# Reading side-chain changes in a minibinder for a cupin protein

An isoleucine on a target strand stands out at this site: the starting binder hydrogen-bonds to its backbone and also presses side chains against it. The target is a cupin type-1 domain-containing protein from an Acidobacteriota bacterium, and the binder is a 65-residue miniprotein. All structures and binding effects described here come from computational prediction, not from experiment.

Target sequence: MVVGVCNVAVFGQRTTGGAGTVIRRQAPTDKAVDFSQSDLNAEFQEMATKKIATVRLLEGGAYNVNIRRLEGAETALVHGKKTDVWVVREGEGTLVTGGELVDPRKGAEEGDASGSSIRGGQSRPIKVGDVVFIPAGVPHGVREVKGHIVFLNIRFDTK

Starting binder: MTIEVRSEGEDYESYTARLKDGKIYLEAINKSGETQYYIIEDAPGFSPENFTPDFVREIFRRYIR

The predicted pose of the binder on its target:
Amino acid sequence: MVVGVCNVAVFGQRTTGGAGTVIRRQAPTDKAVDFSQSDLNAEFQEMATKKIATVRLLEGGAYNVNIRRLEGAETALVHGKKTDVWVVREGEGTLVTGGELVDPRKGAEEGDASGSSIRGGQSRPIKVGDVVFIPAGVPHGVREVKGHIVFLNIRFDTK
Amino acid sequence: MTIEVRSEGEDYESYTARLKDGKIYLEAINKSGETQYYIIEDAPGFSPENFTPDFVREIFRRYIR
């Protein structure tokens, strides 16, 4: 252990304050891949143990396949070009969609934005087994989480 | 090995990349001083010889979008 720094850098994991993201691999362009239920469950367990907020299983540029884990409300987001499909795998929470971002800040890509919350959107519970579709341009965010929620997040360009 | 890159006119103030055990550990510090953390386990085209500031800029652009 490096004195005073090793706990932060040795595994490359951050456990405080911010979302950590681990990018597993680039999406192959010449063969199919699959993730079994046991593969996914192993990822969920590692994310819980190491406090990883996002595992990106496949990065494709125009699309990515992710696992998200939340233990509370998240920053509200709008994606300018990408549509999200979620499949809830663990837990439950309240999803807010539509409306307007509060305190909007521009994001990295054209049309991307984040906000502290959503004004005027629609709230709905989501739970294990639910599928969520959020087109590009629609504000969204998980507001209430009792314990934790884990969902697959497939994101792809539609604009 | 650790490479630090300063960002210009972007959402981030700086980012650092550390190579360890074939993985790239990226820390991005935004203009508010908050740190976002990434571990990249597969970086196409990477070799130890091309772990340079330019390569780190490309990695940041590719993955932190």

At the outset, the binder's fourth strand pairs with the target strand, using the backbones of Tyr37, Ile39 and the following loop's Glu41 to hold target Thr21 and Ile23. Binder Tyr38, Ile40 and Tyr63 pack around this pairing. Each candidate changes the incumbent, the best binder so far.

## Candidate 1

What does p.Tyr37Asn do in the fourth strand?

Predicted affinity is essentially unchanged, and the starting design stays. Asparagine keeps the backbone hydrogen bond to target Thr21, which suggests that the ring is dispensable at this stage. The binder shifts, and its Tyr25 leaves target Phe11.

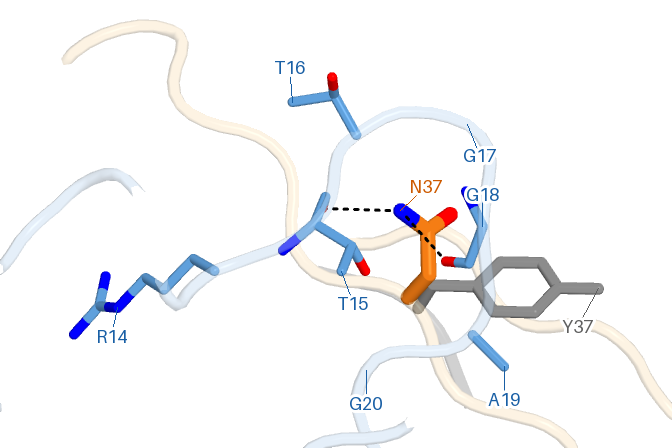
The p.Tyr37Asn change, old side chain gray and new orange, beside target Arg14 through Gly20 in blue. The close-ups each come from a single predicted structure, whose polar contacts are dashed; the text goes by what most predictions agree on, which may be fewer bonds.

## Candidate 2

How does p.Glu27Phe/p.Tyr38Thr/p.Asp42Gln fare?

The calculation disfavors it. In the incumbent, third-strand Glu27 grazes target Arg14, Tyr38 rests on target Thr21, and loop residue Asp42 contacts target Arg25 and the Gln26 backbone. The candidate cannot be placed reliably, so lost packing and lost negative charge are only possible causes.

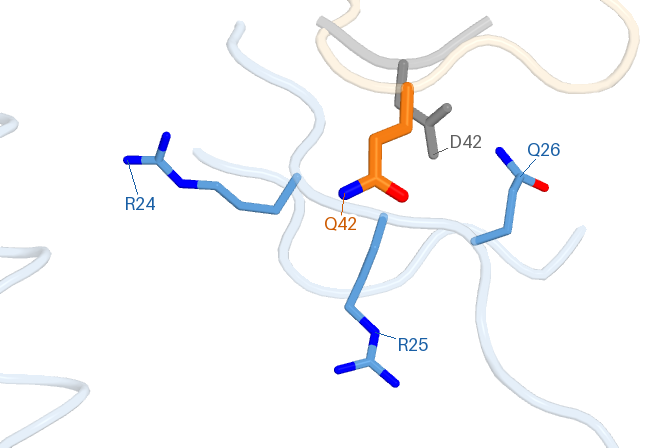
The p.Asp42Gln change near target Arg24, Arg25 and Gln26.

## Candidate 3

What follows from p.Arg18Ile/p.Ile40Val/p.Glu41Arg?

Predicted affinity falls, and no dependable binding arrangement emerges. Binder Arg18 has no steady target partner, but Ile40 lies against target Ile23 and Glu41 forms a salt bridge with target Arg24. Reversing that charge plausibly creates repulsion, although the changes are not tested separately.

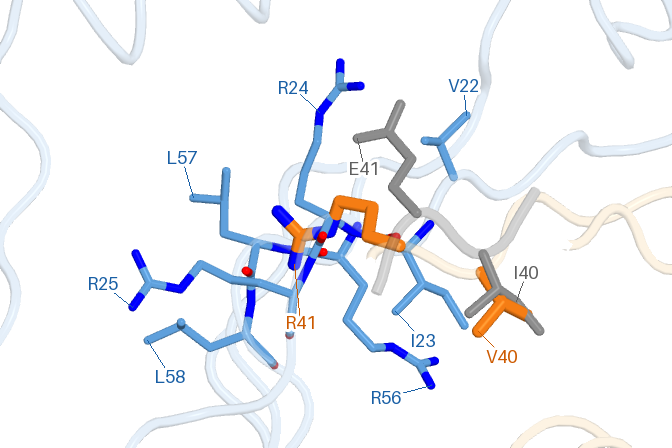
The p.Ile40Val/p.Glu41Arg changes, laid onto the incumbent's pose, near target Val22, Ile23 and Arg24.

## Candidate 4

Where does p.Arg18Ile/p.Asp42Trp leave the design?

The pair is predicted to destabilize the complex. With the pose uncertain, the new contacts are unknown. Because second-strand Arg18 makes no lasting contact, suspicion falls on putting bulky tryptophan in place of a small acid beside target Arg25.

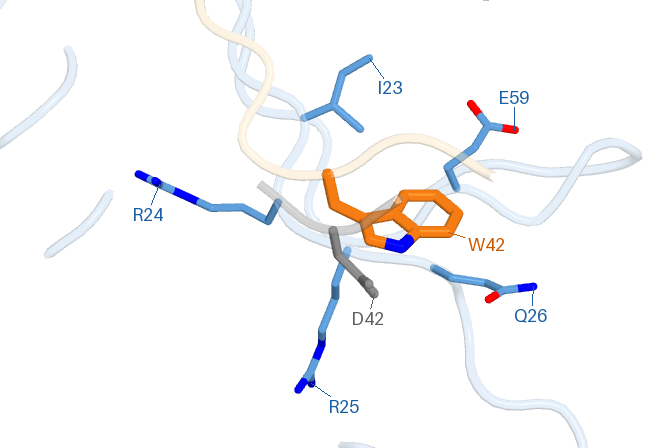
The p.Asp42Trp change near target Arg24, Arg25 and Gln26.

## Candidate 5

What is the effect of p.Ile39Ala in the pairing strand?

It is predicted to weaken binding. Binder Ile39 nestles against target Gly12 and Val22, whereas the alanine version finds no convincing pose. Alanine could make the same backbone bonds, so the likely losses are side-chain packing and the strand preference of a β-branched residue.

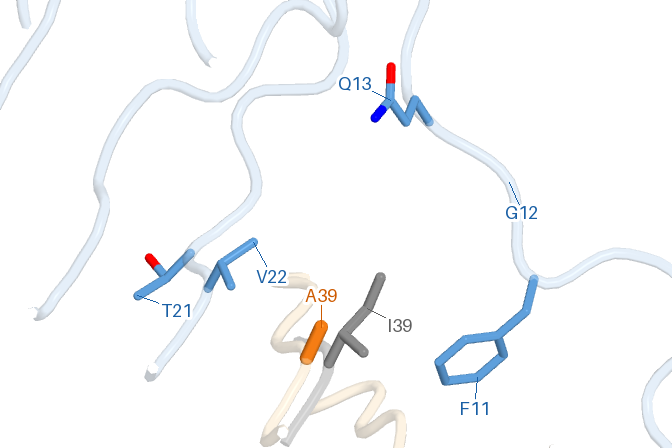
The p.Ile39Ala change near target Gly12, Thr21 and Val22.

## Candidate 6

How does p.Tyr25Asn/p.Tyr63Ile compare with the incumbent?

This combination is computed to be unfavorable. It removes the third-strand ring that meets target Phe11 and the helix tyrosine that covers target Ile23 and Glu59 and hydrogen-bonds to Gln26. Either loss could matter, and there is no trustworthy pose to help decide.

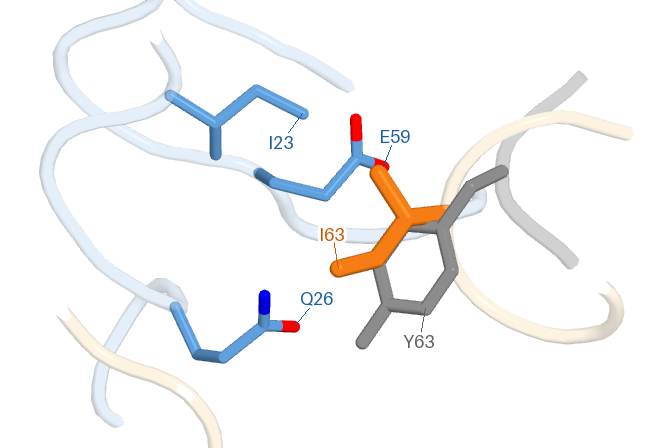
The p.Tyr63Ile change near target Ile23, Gln26 and Glu59.

## Candidate 7

What happens with the loop change p.Asp11Val?

Predicted affinity rises, and this becomes the incumbent. Aspartate only skims target Lys106, Gly107 and Ala108, while valine settles against Gly107. A nonpolar group may suit the backbone that glycine leaves exposed, since it sheds water more cheaply than an acid does.

As the pose adjusts, binder Glu10 and Glu34 gain salt bridges to target Lys106 and Arg105, respectively. Binder Ile39 replaces Tyr25 against target Phe11.

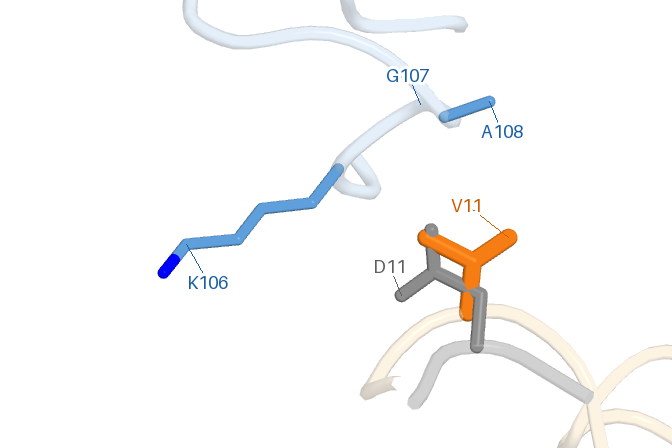
The p.Asp11Val change beside target Lys106, Gly107 and Ala108.

## Candidate 8

What does the calculation make of p.Tyr37Leu/p.Asp42Trp?

It disfavors the pair. The incumbent's Tyr37 backbone bonds to target Thr21 and its Asp42 leans on target Arg25, but the candidate's placement is unresolved. Tryptophan 42 also appears in candidate 4, making it a suspect, though never an isolated one.

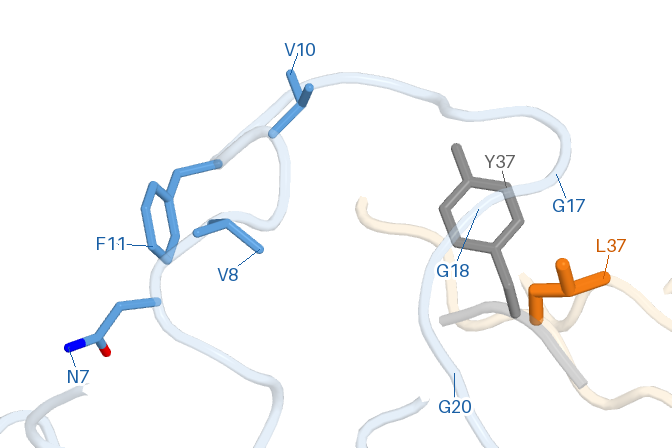
The p.Tyr37Leu change near target Val10, Phe11, Gly18 and Gly20.

## Candidate 9

How does the complex respond to p.Asn30Arg/p.Ser32Asp?

The changes are predicted to stabilize it greatly, and both are carried forward. Third-strand position 30, previously without a steady partner, now hydrogen-bonds to the backbone of target Lys106. Loop position 32 goes from brushing target Arg105 to forming a salt bridge with it.

Binder Arg30 also approaches that positive charge, a repulsion the new acid may offset. The pose moves: binder Tyr12 meets target Ala108, binder Arg62 replaces Tyr63 in bonding to target Gln26, and binder Arg65 releases the backbone of target Gly61. Neither change can be credited alone.

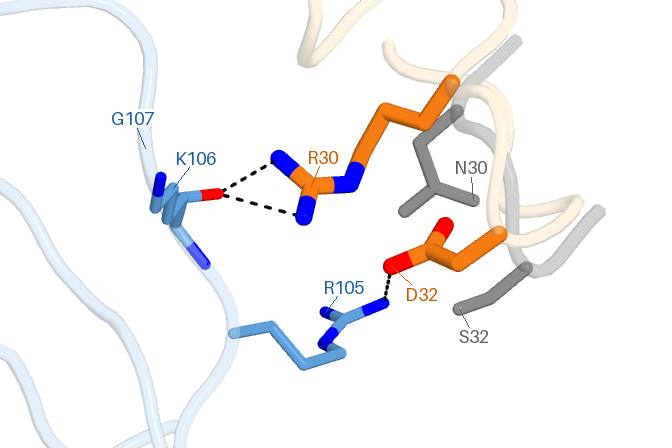
The p.Asn30Arg/p.Ser32Asp changes beside target Arg105, Lys106 and Gly107.

## Candidate 10

What comes of p.Val11Gly?

Predicted affinity falls sharply. The incumbent's valine now rests on target Lys106, and glycine keeps no steady contact. The salt bridge from binder Glu34 to target Arg105 also disappears, suggesting that valine helps hold this region against the target loop.

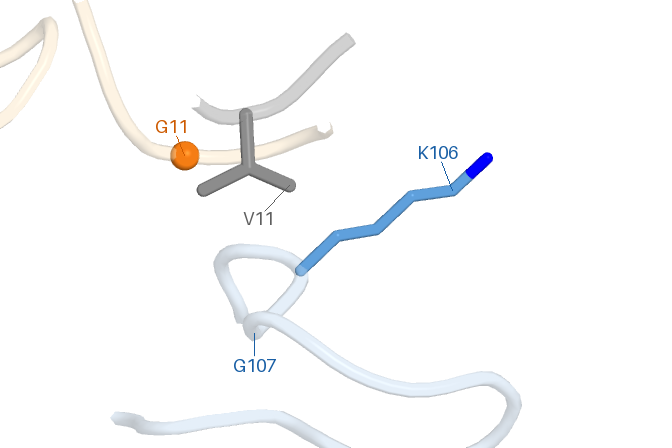
The p.Val11Gly change beside target Lys106 and Gly107.

## Candidate 11

How does p.Ile39Thr fare?

It is computed to be roughly neutral, so the incumbent stays. Threonine preserves the backbone bonds to target Thr21 and Ile23 and the packing against Val22. Unlike the alanine tried in the starting design, it is β-branched, so shape may matter more here than being wholly nonpolar.

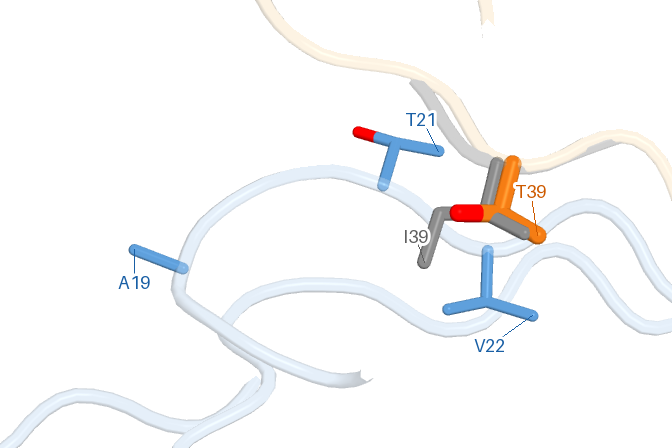
The p.Ile39Thr change near target Ala19, Thr21 and Val22.

## Candidate 12

What is predicted for p.Val11Gly/p.Thr35Val/p.Ile39Thr?

The set is computed to be strongly unfavorable. Binder Val35 gains a backbone bond to target Gly18, and Thr39 keeps the strand contacts. However, position 11 loses target Lys106 and binder Glu34 loses its bridge to target Arg105. The resemblance to candidate 10 points to glycine.

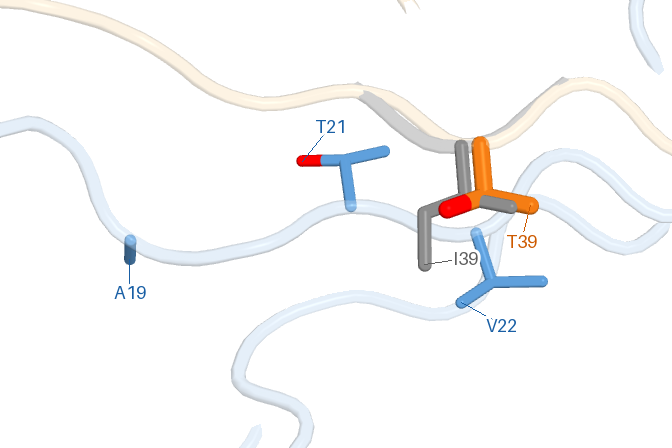
Target Ala19, Thr21 and Val22 around the p.Ile39Thr change.

## Candidate 13

What does p.Arg30Tyr/p.Asp42Gln/p.Tyr63Phe do?

It is predicted to weaken binding substantially. In a shifted pose, binder Tyr30 lies against target Arg105 but lacks arginine's bond to the Lys106 backbone. Binder Gln42 stays on target Arg25, trading a bond to the Gln26 backbone for one to the Arg24 backbone. Binder Phe63 still covers target Ile23 and Glu59 and adds Gln26, but loses a backbone bond to Arg56. Lost polar interactions may outweigh the added packing, though no change is isolated.

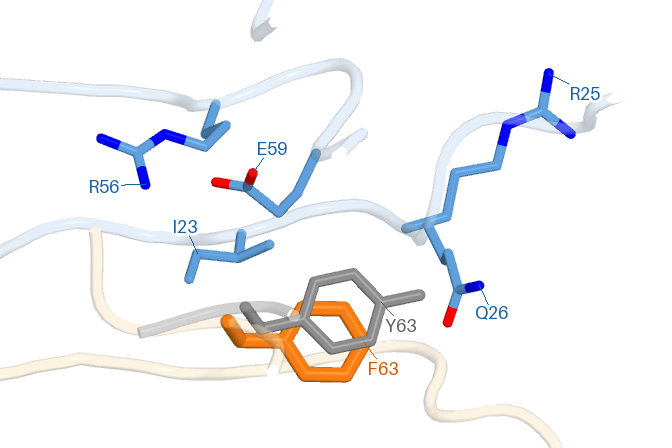
The p.Tyr63Phe change among target Ile23, Gln26, Arg56 and Glu59.

## Candidate 14

Where does p.Asp32Asn/p.Tyr37Trp/p.Tyr38Phe stand against the incumbent?

It is disfavored by the calculation. Neutral Asn32 gives up the salt bridge to target Arg105, and binder Arg30 lets go of target Lys106. Position 37 moves its packing from target Arg14 to Gly20 and Val22, while binder Phe38 remains on target Thr21. The lost charge is a plausible cause, but the ring changes may contribute.

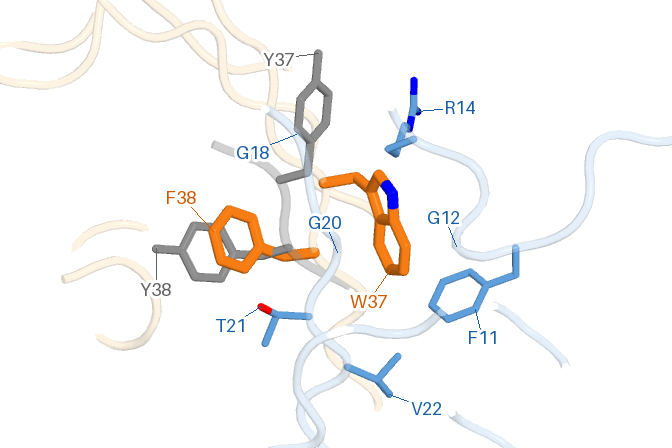
The p.Tyr37Trp/p.Tyr38Phe changes near target Arg14, Gly20, Thr21 and Val22.

## Candidate 15

What results from p.Tyr37Asn/p.Ile39Thr?

Predicted affinity falls. The incumbent's Tyr37 packs against target Arg14 and pairs with Thr21, whereas asparagine makes only glancing contacts. Binder Asp42 also loses its bond to target Gln26. Binder Thr39 keeps its contacts and is neutral alone, which implicates asparagine or the combination. The tolerance seen in candidate 1 apparently depends on the surrounding design.

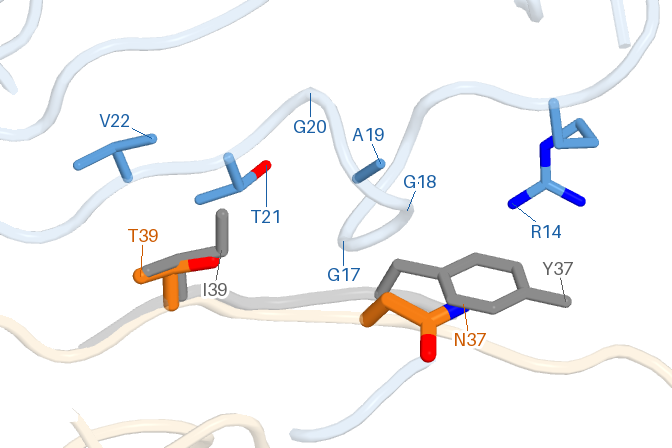
The p.Tyr37Asn/p.Ile39Thr changes near target Arg14, Gly18, Thr21 and Val22.

## Candidate 16

How does p.Thr35Val/p.Ile39Thr/p.Ile64Val turn out?

It is predicted to strengthen binding and becomes the incumbent. The local contacts do not explain why: position 35 still lacks a steady partner, 39 keeps its strand contacts, and loop position 64 still just grazes target Ala108. Elsewhere, binder Tyr63 takes over hydrogen bonding to target Gln26 from binder Asp42 and Arg62, and binder Arg65 nears the like-charged target Arg56.

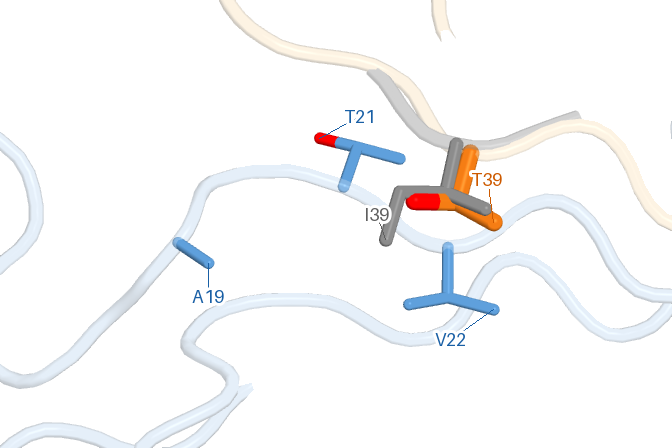
The p.Ile39Thr change alongside target Ala19, Thr21 and Val22.

## Candidate 17

What does p.Val11Gly do in this background?

The change is computed to be unfavorable. Valine's packing against target Gly107 gives way to a faint touch on Lys106. Although binder Asp32 gains packing against target Arg105, binder Glu34 again loses its salt bridge there, consistent with valine steadying the region.

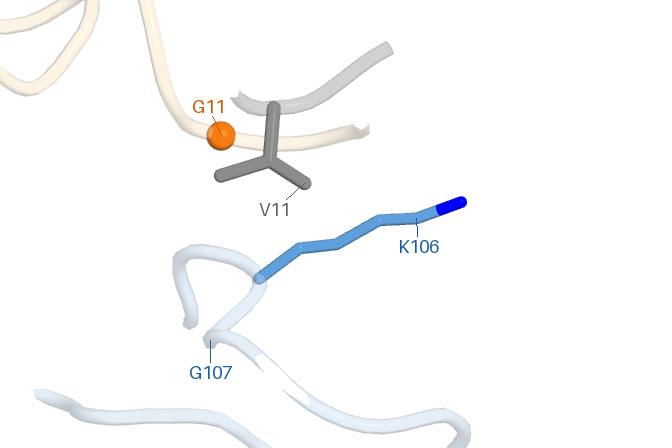
Target Lys106 and Gly107 next to the p.Val11Gly change.

## Candidate 18

What is the outcome of p.Glu41Ser, just beyond the pairing strand?

It is predicted to destabilize the complex severely. Serine keeps the backbone bond to target Ile23 but loses the packing against Val22 and Arg24 and the salt bridge to Arg24. Glutamate's reach and charge probably both matter, and a new contact between binder Arg62 and target Gln26 does not compensate.

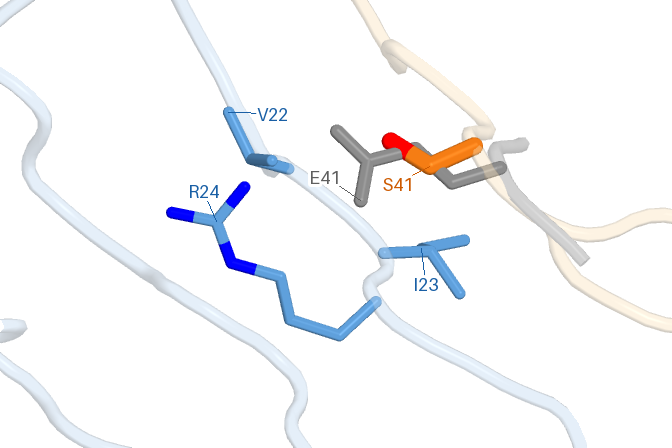
The p.Glu41Ser change beside target Val22, Ile23 and Arg24.

## The resulting design

Candidate 16 is the best overall, with predicted affinity far above the start. It carries p.Asp11Val/p.Asn30Arg/p.Ser32Asp/p.Thr35Val/p.Ile39Thr/p.Ile64Val.

Final binder: MTIEVRSEGEVYESYTARLKDGKIYLEAIRKDGEVQYYTIEDAPGFSPENFTPDFVREIFRRYVR

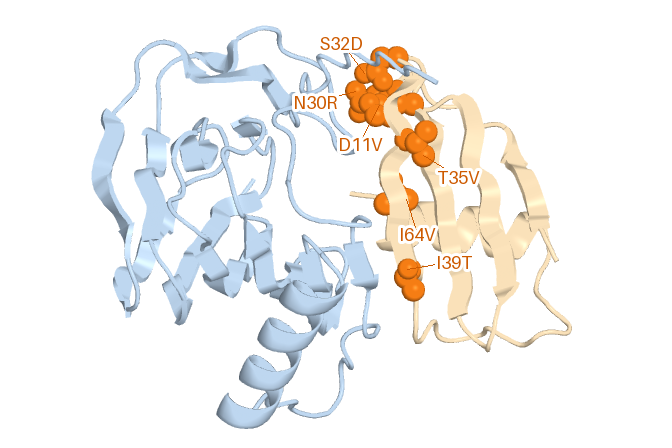
The whole final complex, target pale blue and binder pale orange, with side chains that differ from the start as orange spheres.

## What this target wants

The predictions favor backbone pairing between binder positions 37 to 41 and target Thr21 to Ile23. They prefer a β-branched residue, isoleucine or threonine, at 39 and a glutamate at 41 that reaches target Arg24. Binder Tyr38, Ile40, Asp42 and Tyr63 pack around this core and seem worth keeping, although they are only ever changed in combination. Tyrosine is the safer choice at 37.

At the target's Arg105 to Ala108 loop, the calculations favor a compact nonpolar side chain, valine, at binder position 11, along with the Arg30 and Asp32 pair. Binder Glu10 and Glu34 add negative charge opposite this basic patch.

The clearest things to avoid, by prediction, are glycine at 11, alanine at 39 and serine at 41. Every combination tried that removes the acid at 32, 41 or 42 is also disfavored, as might be expected against such an arginine-rich surface.